Reading mutations in a minibinder against a methyltransferase domain

The target is a methyltransferase small domain-containing protein from Euphyllophyta.

Target sequence: MDIALDVVEGQPRATPLSLVTTLEEYRKPLLPSPRRKSADIRLVARHADVYEPCDDSFALVDALLADRANICELQPSVCLEVGCGSGYVVASLALMLSDRRNIRFIATDISKSAVETTRSTLAAHNLHADVLVADLVSGIESSIAGAVDVLVFNPPYVPTADDEVGVGGIASAWAGGDRGRVVIDRMLEVVDSILSSKGWFYLVTVTANNPGEICQIMRRKGFASRIVIQRSTEEESLHVLKFWRDGTNESSDPQSNGPLVSPSGRASFLQRSLSHRLSCLVSFKSV

Starting binder, the first reference: SVSVEEAKKVKTLEEALAFLKKFEAQFNRFSVSEIKQIVKALLKQIQNPEFFKVLKKFGKSSSMKRAHALVQELIKAAEKEIAKQ

Backbone model:
Amino acid sequence: MDIALDVVEGQPRATPLSLVTTLEEYRKPLLPSPRRKSADIRLVARHADVYEPCDDSFALVDALLADRANICELQPSVCLEVGCGSGYVVASLALMLSDRRNIRFIATDISKSAVETTRSTLAAHNLHADVLVADLVSGIESSIAGAVDVLVFNPPYVPTADDEVGVGGIASAWAGGDRGRVVIDRMLEVVDSILSSKGWFYLVTVTANNPGEICQIMRRKGFASRIVIQRSTEEESLHVLKFWRDGTNESSDPQSNGPLVSPSGRASFLQRSLSHRLSCLVSFKSV
Amino acid sequence: SVSVEEAKKVKTLEEALAFLKKFEAQFNRFSVSEIKQIVKALLKQIQNPEFFKVLKKFGKSSSMKRAHALVQELIKAAEKEIAKQ
């Protein structure tokens, strides 16, 4: 990041103390500007066939930012975005983790135009990720098997006719078939094979997708879940769901990140896992 | 430009199609709420049953992608109805 290079190459503090009123004010200008934690929308590349960042991609980045402290503590080695589009999300993920080392960022999209657009967005931010043309993760399953520590998917979730799914053009960014579930359900079948034992999966859904049912499907596959962000109108909600392997620690609260220390341990573990599942179900029913 | 006021001036399917294409080109300038208002105004002017079927399918959308899908489906409906004339 150029901000970090500016700090390292640092100009002398040219501003005399007499030009500032307090030590706090003086120190604020001399600290580097807060490192960008999300992509600069003005630097996101555009293409006629590639969907631009909007409410769902902003909600997804906001969810990742809200969970950033936990993601940093997870110490991910591999982060993957499926359906990278313009590159806004993968670029933001790389930026919010830029003070960490040895993270491989991978992004896939079924659209060659999206892959090229994402590469341009990453270049404009001086970022690197392996950006690949793929249907979900086709062709790289064995390479990333059990390796993905942070998995992110903003799917085509709009209910459409099934024959509109994956046919190309900009509509491929939203066309999700029956109940908007055709592509989502395909991804759910793959998550267990690619996600690492400690890994987390973030998924964008809307009410039409029946997020409660999605959580139940994932529960049967061994994953606990919660809503990280929900943004609603009167009749419809946009959700960012988080999934993690049942029986492992997940933290939405720093105070709950500590090891479970009790005489039985097992009881505390089961109680927390059940609480997370019930919380997710209650949230969807109240929407 | 695209607005509720301009939508109220639309009188034919051909004008509705042109309006919808112009609207789609500027889509990211509008909120979901503004998009719904503009679509409702247009449908009130044209009152074509195929447009109302599309609105019923998509009309309570809260996401930009779903609102965009609605506008594209209205364009398809307009093209189909024009071809029948």

All structures and binding effects here come from computation, and none has been measured.

1. The binder's Lys65 forms a salt bridge with target Asp56 amid Tyr51, Tyr157 and Trp174, while its Arg66 pairs with target Glu236 and touches Val158. What do K65Y and R66V do to complex formation? It is predicted to be strongly disfavoured, so the reference stays. The mutant cannot be placed reliably, plausibly because two charge pairs disappear together.

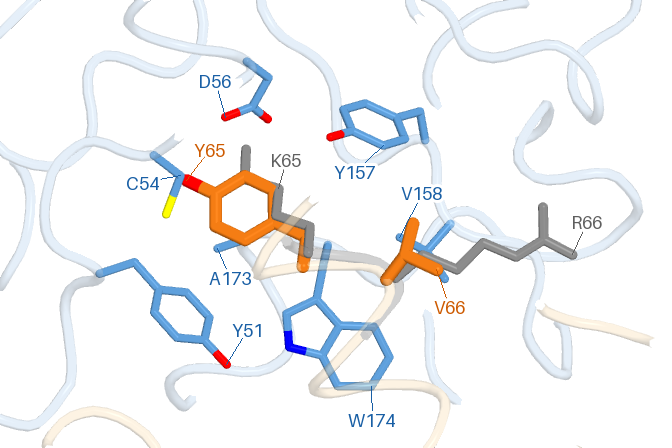
K65Y and R66V, with old side chains gray, new ones orange and target residues, including Asp56, Tyr157 and Trp174, blue. Throughout, dashed lines are the polar contacts of just the one model drawn; only those that persist from model to model count as bonds in the text.

2. Lys60, in a binder loop, rests against target Glu235. Does K60R help, hurt or make no difference? It is predicted to help, and becomes the reference. Arg60 keeps the contact and adds a salt bridge, perhaps because its longer side chain reaches the carboxylate more easily.

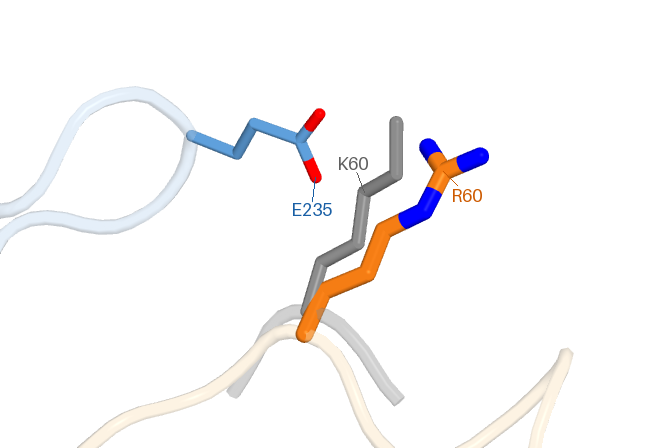
K60R beside target Glu235.

3. On the binder's helices, Phe58 grazes target Pro159 and Ala69 lies against target Trp174. Is binding lower or higher after F58Y and A69V? Predicted binding is lower, and neither mutation is kept. No dependable pose emerges. Branched valine might crowd the tryptophan, but the two effects cannot be separated.

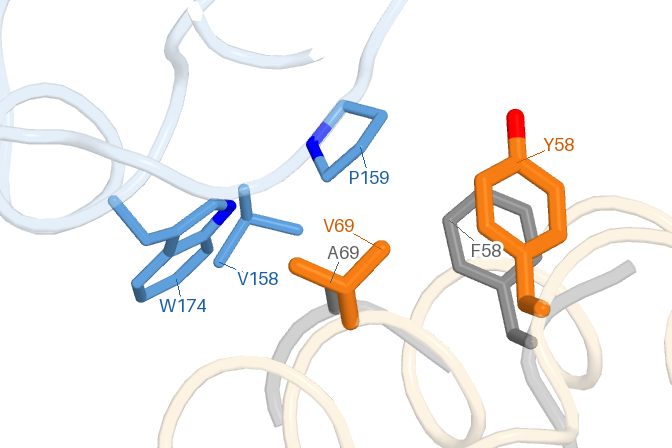
F58Y and A69V with target Val158, Pro159 and Trp174.

4. The binder's Asn28, in helix 2, hydrogen-bonds to target Glu52, and its Gln72, in helix 5, touches target Trp174. Are N28Q and Q72H likely to hurt the interaction? No, they are predicted to help greatly, giving a new reference. The binder shifts, with Gln28 against target Tyr51 and His72 against Trp174. A longer amide and ring-to-ring packing may both contribute.

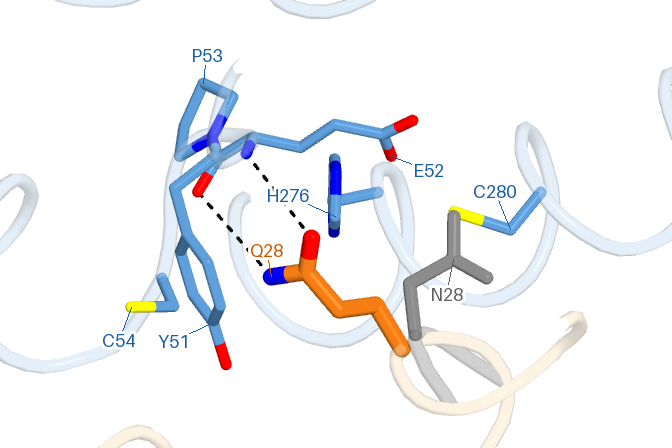
N28Q near target Tyr51 and Glu52, with the old binder laid onto the new pose.

5. The binder's Gln28 and His68 both touch target Tyr51, and the histidine also hydrogen-bonds to it and meets target Trp174. Do Q28N and H68F weaken or strengthen binding? They weaken predicted binding sharply and are dropped. In a shifted pose, Asn28 meets target Glu52 and Phe68 meets target Ile170 and Trp174. Both have left Tyr51, which may explain the loss.

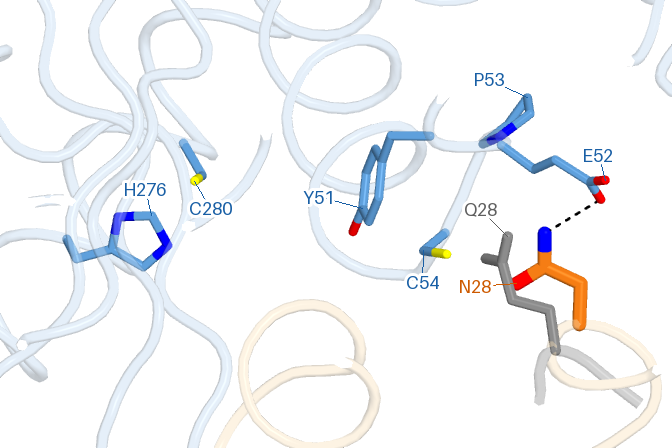
Q28N near target Tyr51 and Glu52.

6. Arg29, in binder helix 2, has no lasting contact with the target. Is R29F an improvement or a regression? Neither: it is predicted to perform on par, and the reference stays. Phe29 reaches target Cys280 and Leu281, and binder Glu34 pairs with target Arg277, but these additions apparently bring little.

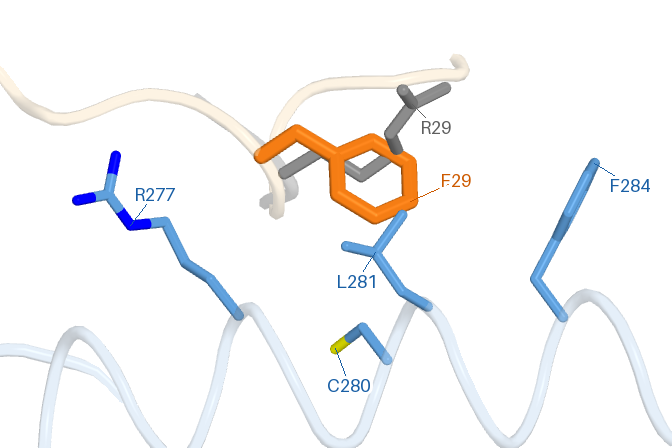
R29F with target Arg277, Cys280 and Leu281.

7. The binder's Arg29 still lacks a steady partner, and its Arg60 now only brushes target Glu235. How do R29I and R60N affect complex formation? They are predicted to leave it about the same, and are not kept. Ile29 touches target Cys280 and Leu281 and makes a backbone hydrogen bond to Arg277, while Asn60 stays marginal. Again, this target patch seems to offer little.

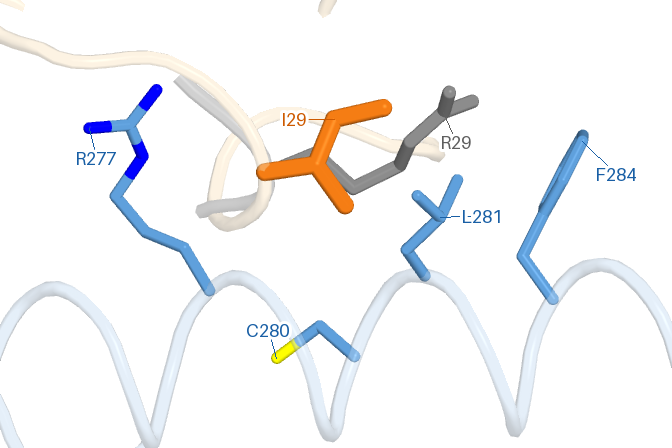
R29I with target Arg277, Cys280 and Leu281.

8. The binder's Phe27, in helix 2, skims target Tyr51, as its Arg60 does target Glu235. Would you rate F27I with R60K helpful, harmful or neutral? Helpful, by prediction, and both enter the reference. Ile27 has no persistent contact and Lys60 hardly reaches Glu235, so the contacts do not explain the gain.

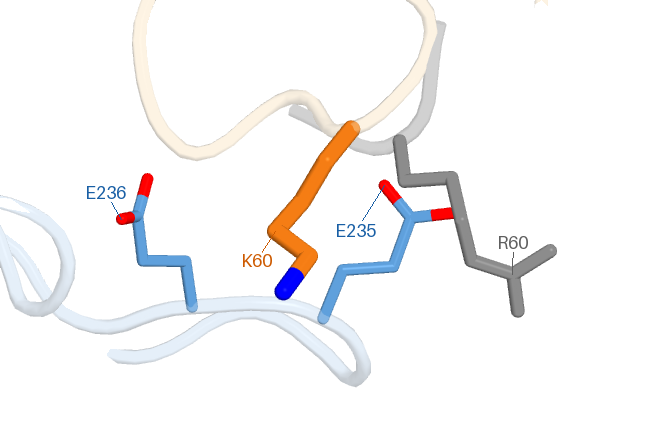
R60K beside target Glu235 and Glu236.

9. Ser62, in the binder loop, hydrogen-bonds to target Glu236. Is binding lower or higher after S62L? It is computed to be lower, so serine stays. Leu62 only grazes target Thr233 and Glu236, and binder contacts with target Pro159 and Thr160 vanish. A small hydroxyl group probably suits this acidic spot better than a bulky hydrocarbon.

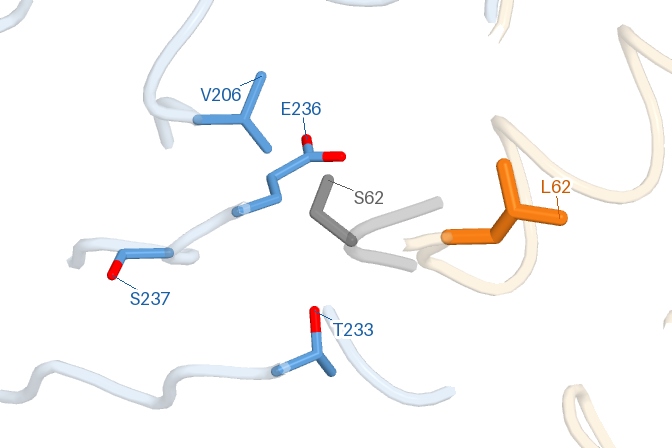
S62L near target Thr233 and Glu236.

10. Glu73, in binder helix 5, sits close to another negative charge, target Glu164. Is E73R likely to hurt the interaction? Yes, it is predicted to hurt, and is dropped. Arg73 forms a salt bridge with Glu164, but binder Lys76 loses its own, and binder Phe58 leaves target Thr160. The new pair seems merely to displace an existing one.

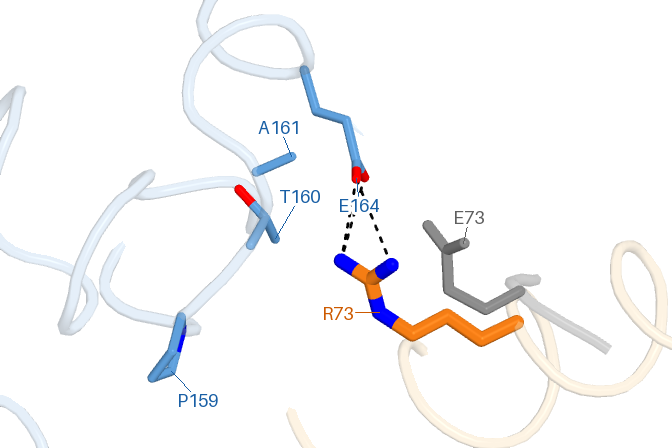
E73R near target Thr160 and Glu164.

11. Ser61, in the binder loop, makes a backbone hydrogen bond to target Glu235. Does S61Y weaken or strengthen binding? Neither: predicted binding holds steady, and the reference is unchanged. Tyr61 loses that bond and just reaches target Glu236, while binder Arg29 pairs with target Glu52 but nears target Arg46. Gains and losses may cancel.

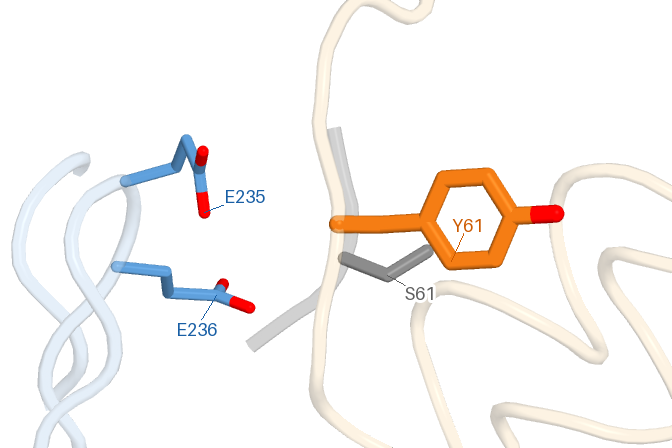
S61Y beside target Glu235 and Glu236.

12. Arg66, in binder helix 5, lies against target Val158 and Pro159 and forms a salt bridge with Glu236. Is R66F an improvement or a regression? It is a predicted improvement, and the new reference. The binder resettles with Phe66 among target Tyr157, Val158, Pro159 and Val206. Covering this hydrophobic patch probably outweighs losing both the salt bridge and the hydrogen bond from binder His68 to target Tyr51.

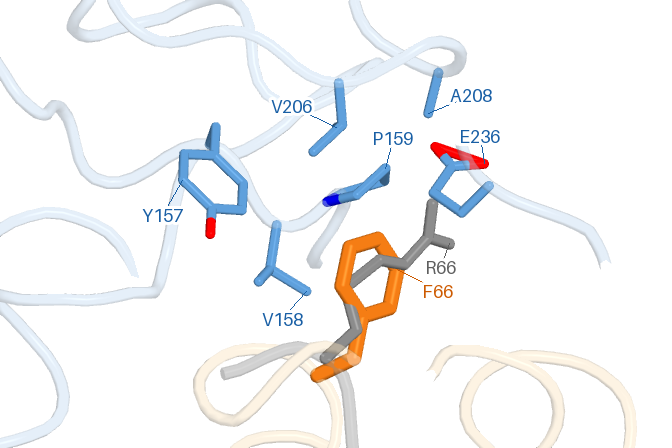
R66F with target Tyr157, Val158, Pro159 and Val206.

13. The binder's Met64 touches target Tyr51 and Cys54 and makes a backbone hydrogen bond to Asp55. Its Lys65 pairs with target Asp56 and hydrogen-bonds to Asn154 and the backbones of Pro155 and Ala173. What do M64V and K65E mean for complex formation? It is predicted to be heavily disfavoured, and the reference stands. No reliable pose is found. Glutamate would probably be repelled by Asp56, though the valine may also cost something.

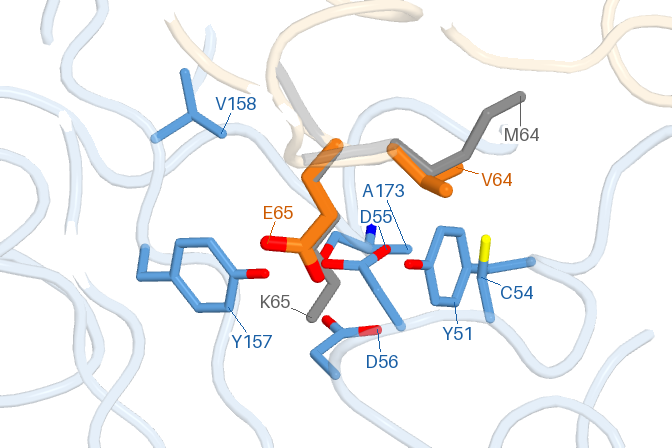
M64V and K65E, laid onto the earlier design's pose, near target Cys54, Asp55 and Asp56.

14. The binder's Phe58 now rests on target Val158, while its loop residue Ser63 scarcely meets target Asp55 and Tyr157. Do F58Y and S63R help, hurt or change nothing? They are predicted to help, and both are carried forward. Arg63 bridges target Asp55 and Glu236, touches Leu238 and hydrogen-bonds to the Arg231 backbone. Tyr58 adds a hydrogen bond to the backbone of target Pro159. Either may contribute, although F58Y also appeared in a poorer mutant, alongside A69V.

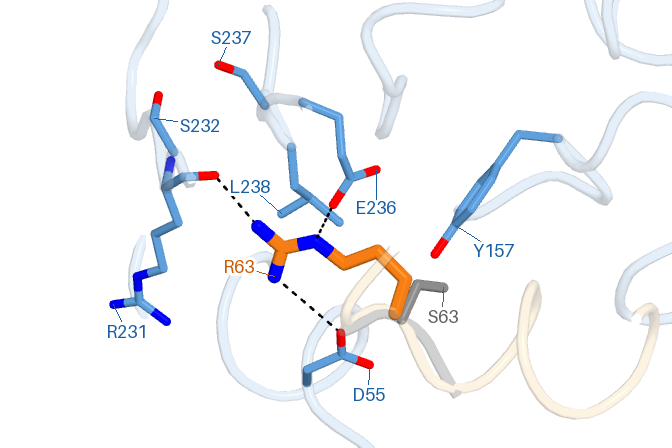
S63R with target Asp55, Arg231, Glu236 and Leu238.

15. The binder's Lys60 touches target Glu235, and its Lys65 retains the polar network around target Asp56. Is binding lower or higher after K60E and K65V? Predicted binding is far lower, and neither is kept. Glu60 faces a like charge. Val65 still touches the target's aromatic rings but cannot replace lysine's charged tip, so both mutations plausibly cost electrostatic attraction.

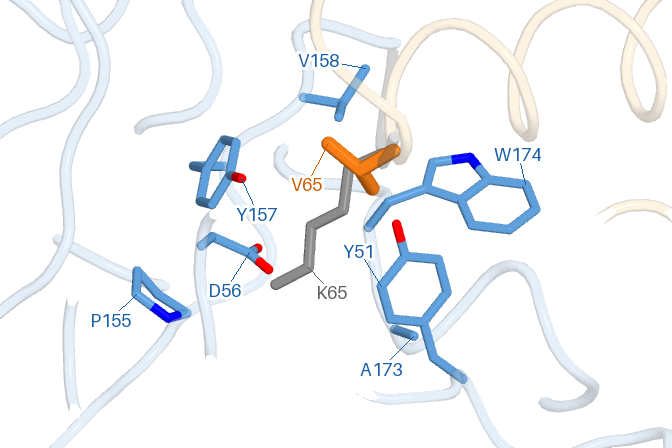
K65V with target Tyr51, Asp56, Tyr157 and Trp174.

16. The binder's Gln28 now hydrogen-bonds to the backbones of target Val50 and Glu52 and touches Ile170, while its Phe66 covers the hydrophobic patch. Are Q28S and F66L likely to hurt? Yes, the prediction is worse, and the reference holds. Ser28 touches only target Glu52, and Leu66 only target Val158. Both side chains seem too small to span their sites.

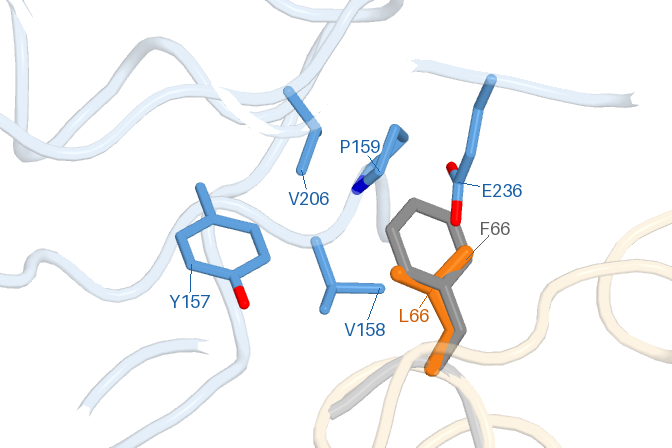
F66L with target Tyr157, Val158, Pro159 and Val206.

17. With the binder's Gln28 bonded to the target backbone and its Phe66 on the same patch, is Q28V with F66V an improvement or a regression? It is a predicted regression, and is set aside. Val28 hardly reaches target Glu52, and Val66 keeps only target Val158. Binder Arg63 and Lys65 also lose hydrogen bonds, suggesting that the shorter side chains disturb other contacts too.

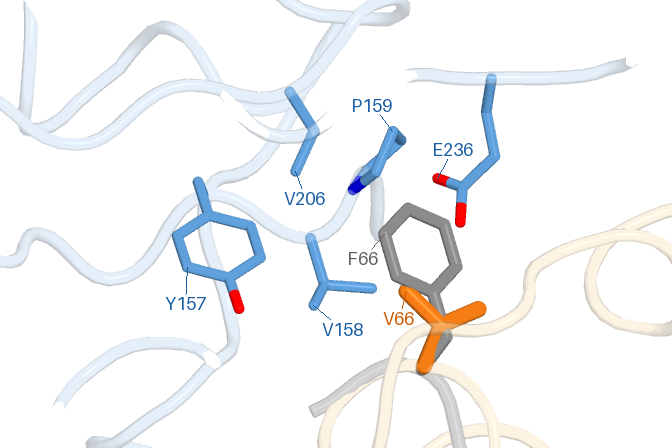
F66V with target Tyr157, Val158, Pro159 and Val206.

The best design overall is mutant 14, which has a confidently modelled interface and is predicted to bind far better than the start. It differs by F27I, N28Q, F58Y, S63R, R66F and Q72H.

Final sequence: SVSVEEAKKVKTLEEALAFLKKFEAQIQRFSVSEIKQIVKALLKQIQNPEFFKVLKKYGKSSRMKFAHALVHELIKAAEKEIAKQ

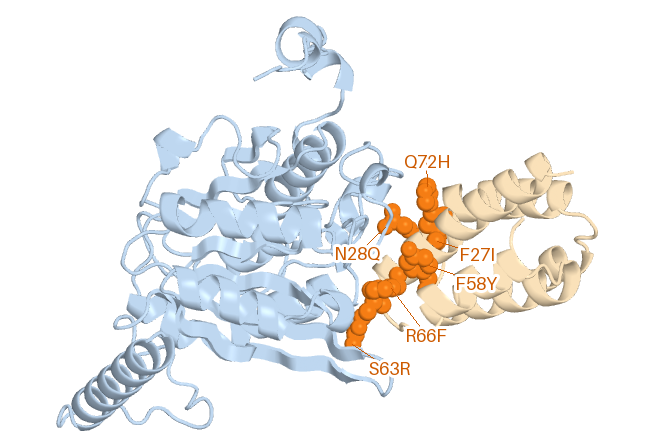
The whole final complex, with the target pale blue, the binder pale orange and side chains that differ from the start as orange spheres.

The predictions favour a binder built around helix 5 and the loop before it. Lysine suits binder position 65, reaching past aromatic rings to target Asp56. Every mutant lacking it fares far worse, though each carries a second mutation. At 66, phenylalanine beats arginine against the hydrophobic patch around target Val158, and at 62, serine beats leucine beside target Glu236.

Paired mutations give less direct support to the binder's Arg63 between two target acids, its Gln28 and Tyr58 as hydrogen-bond partners for the target backbone, and its His68, Ala69 and His72 against target Trp174.

The predictions argue against acidic residues at binder positions 60 and 65 and smaller side chains at 28 and 66, again from paired mutations, and against an arginine at 73 that competes with binder Lys76. Extra hydrophobic contact from position 29 brings no clear predicted benefit.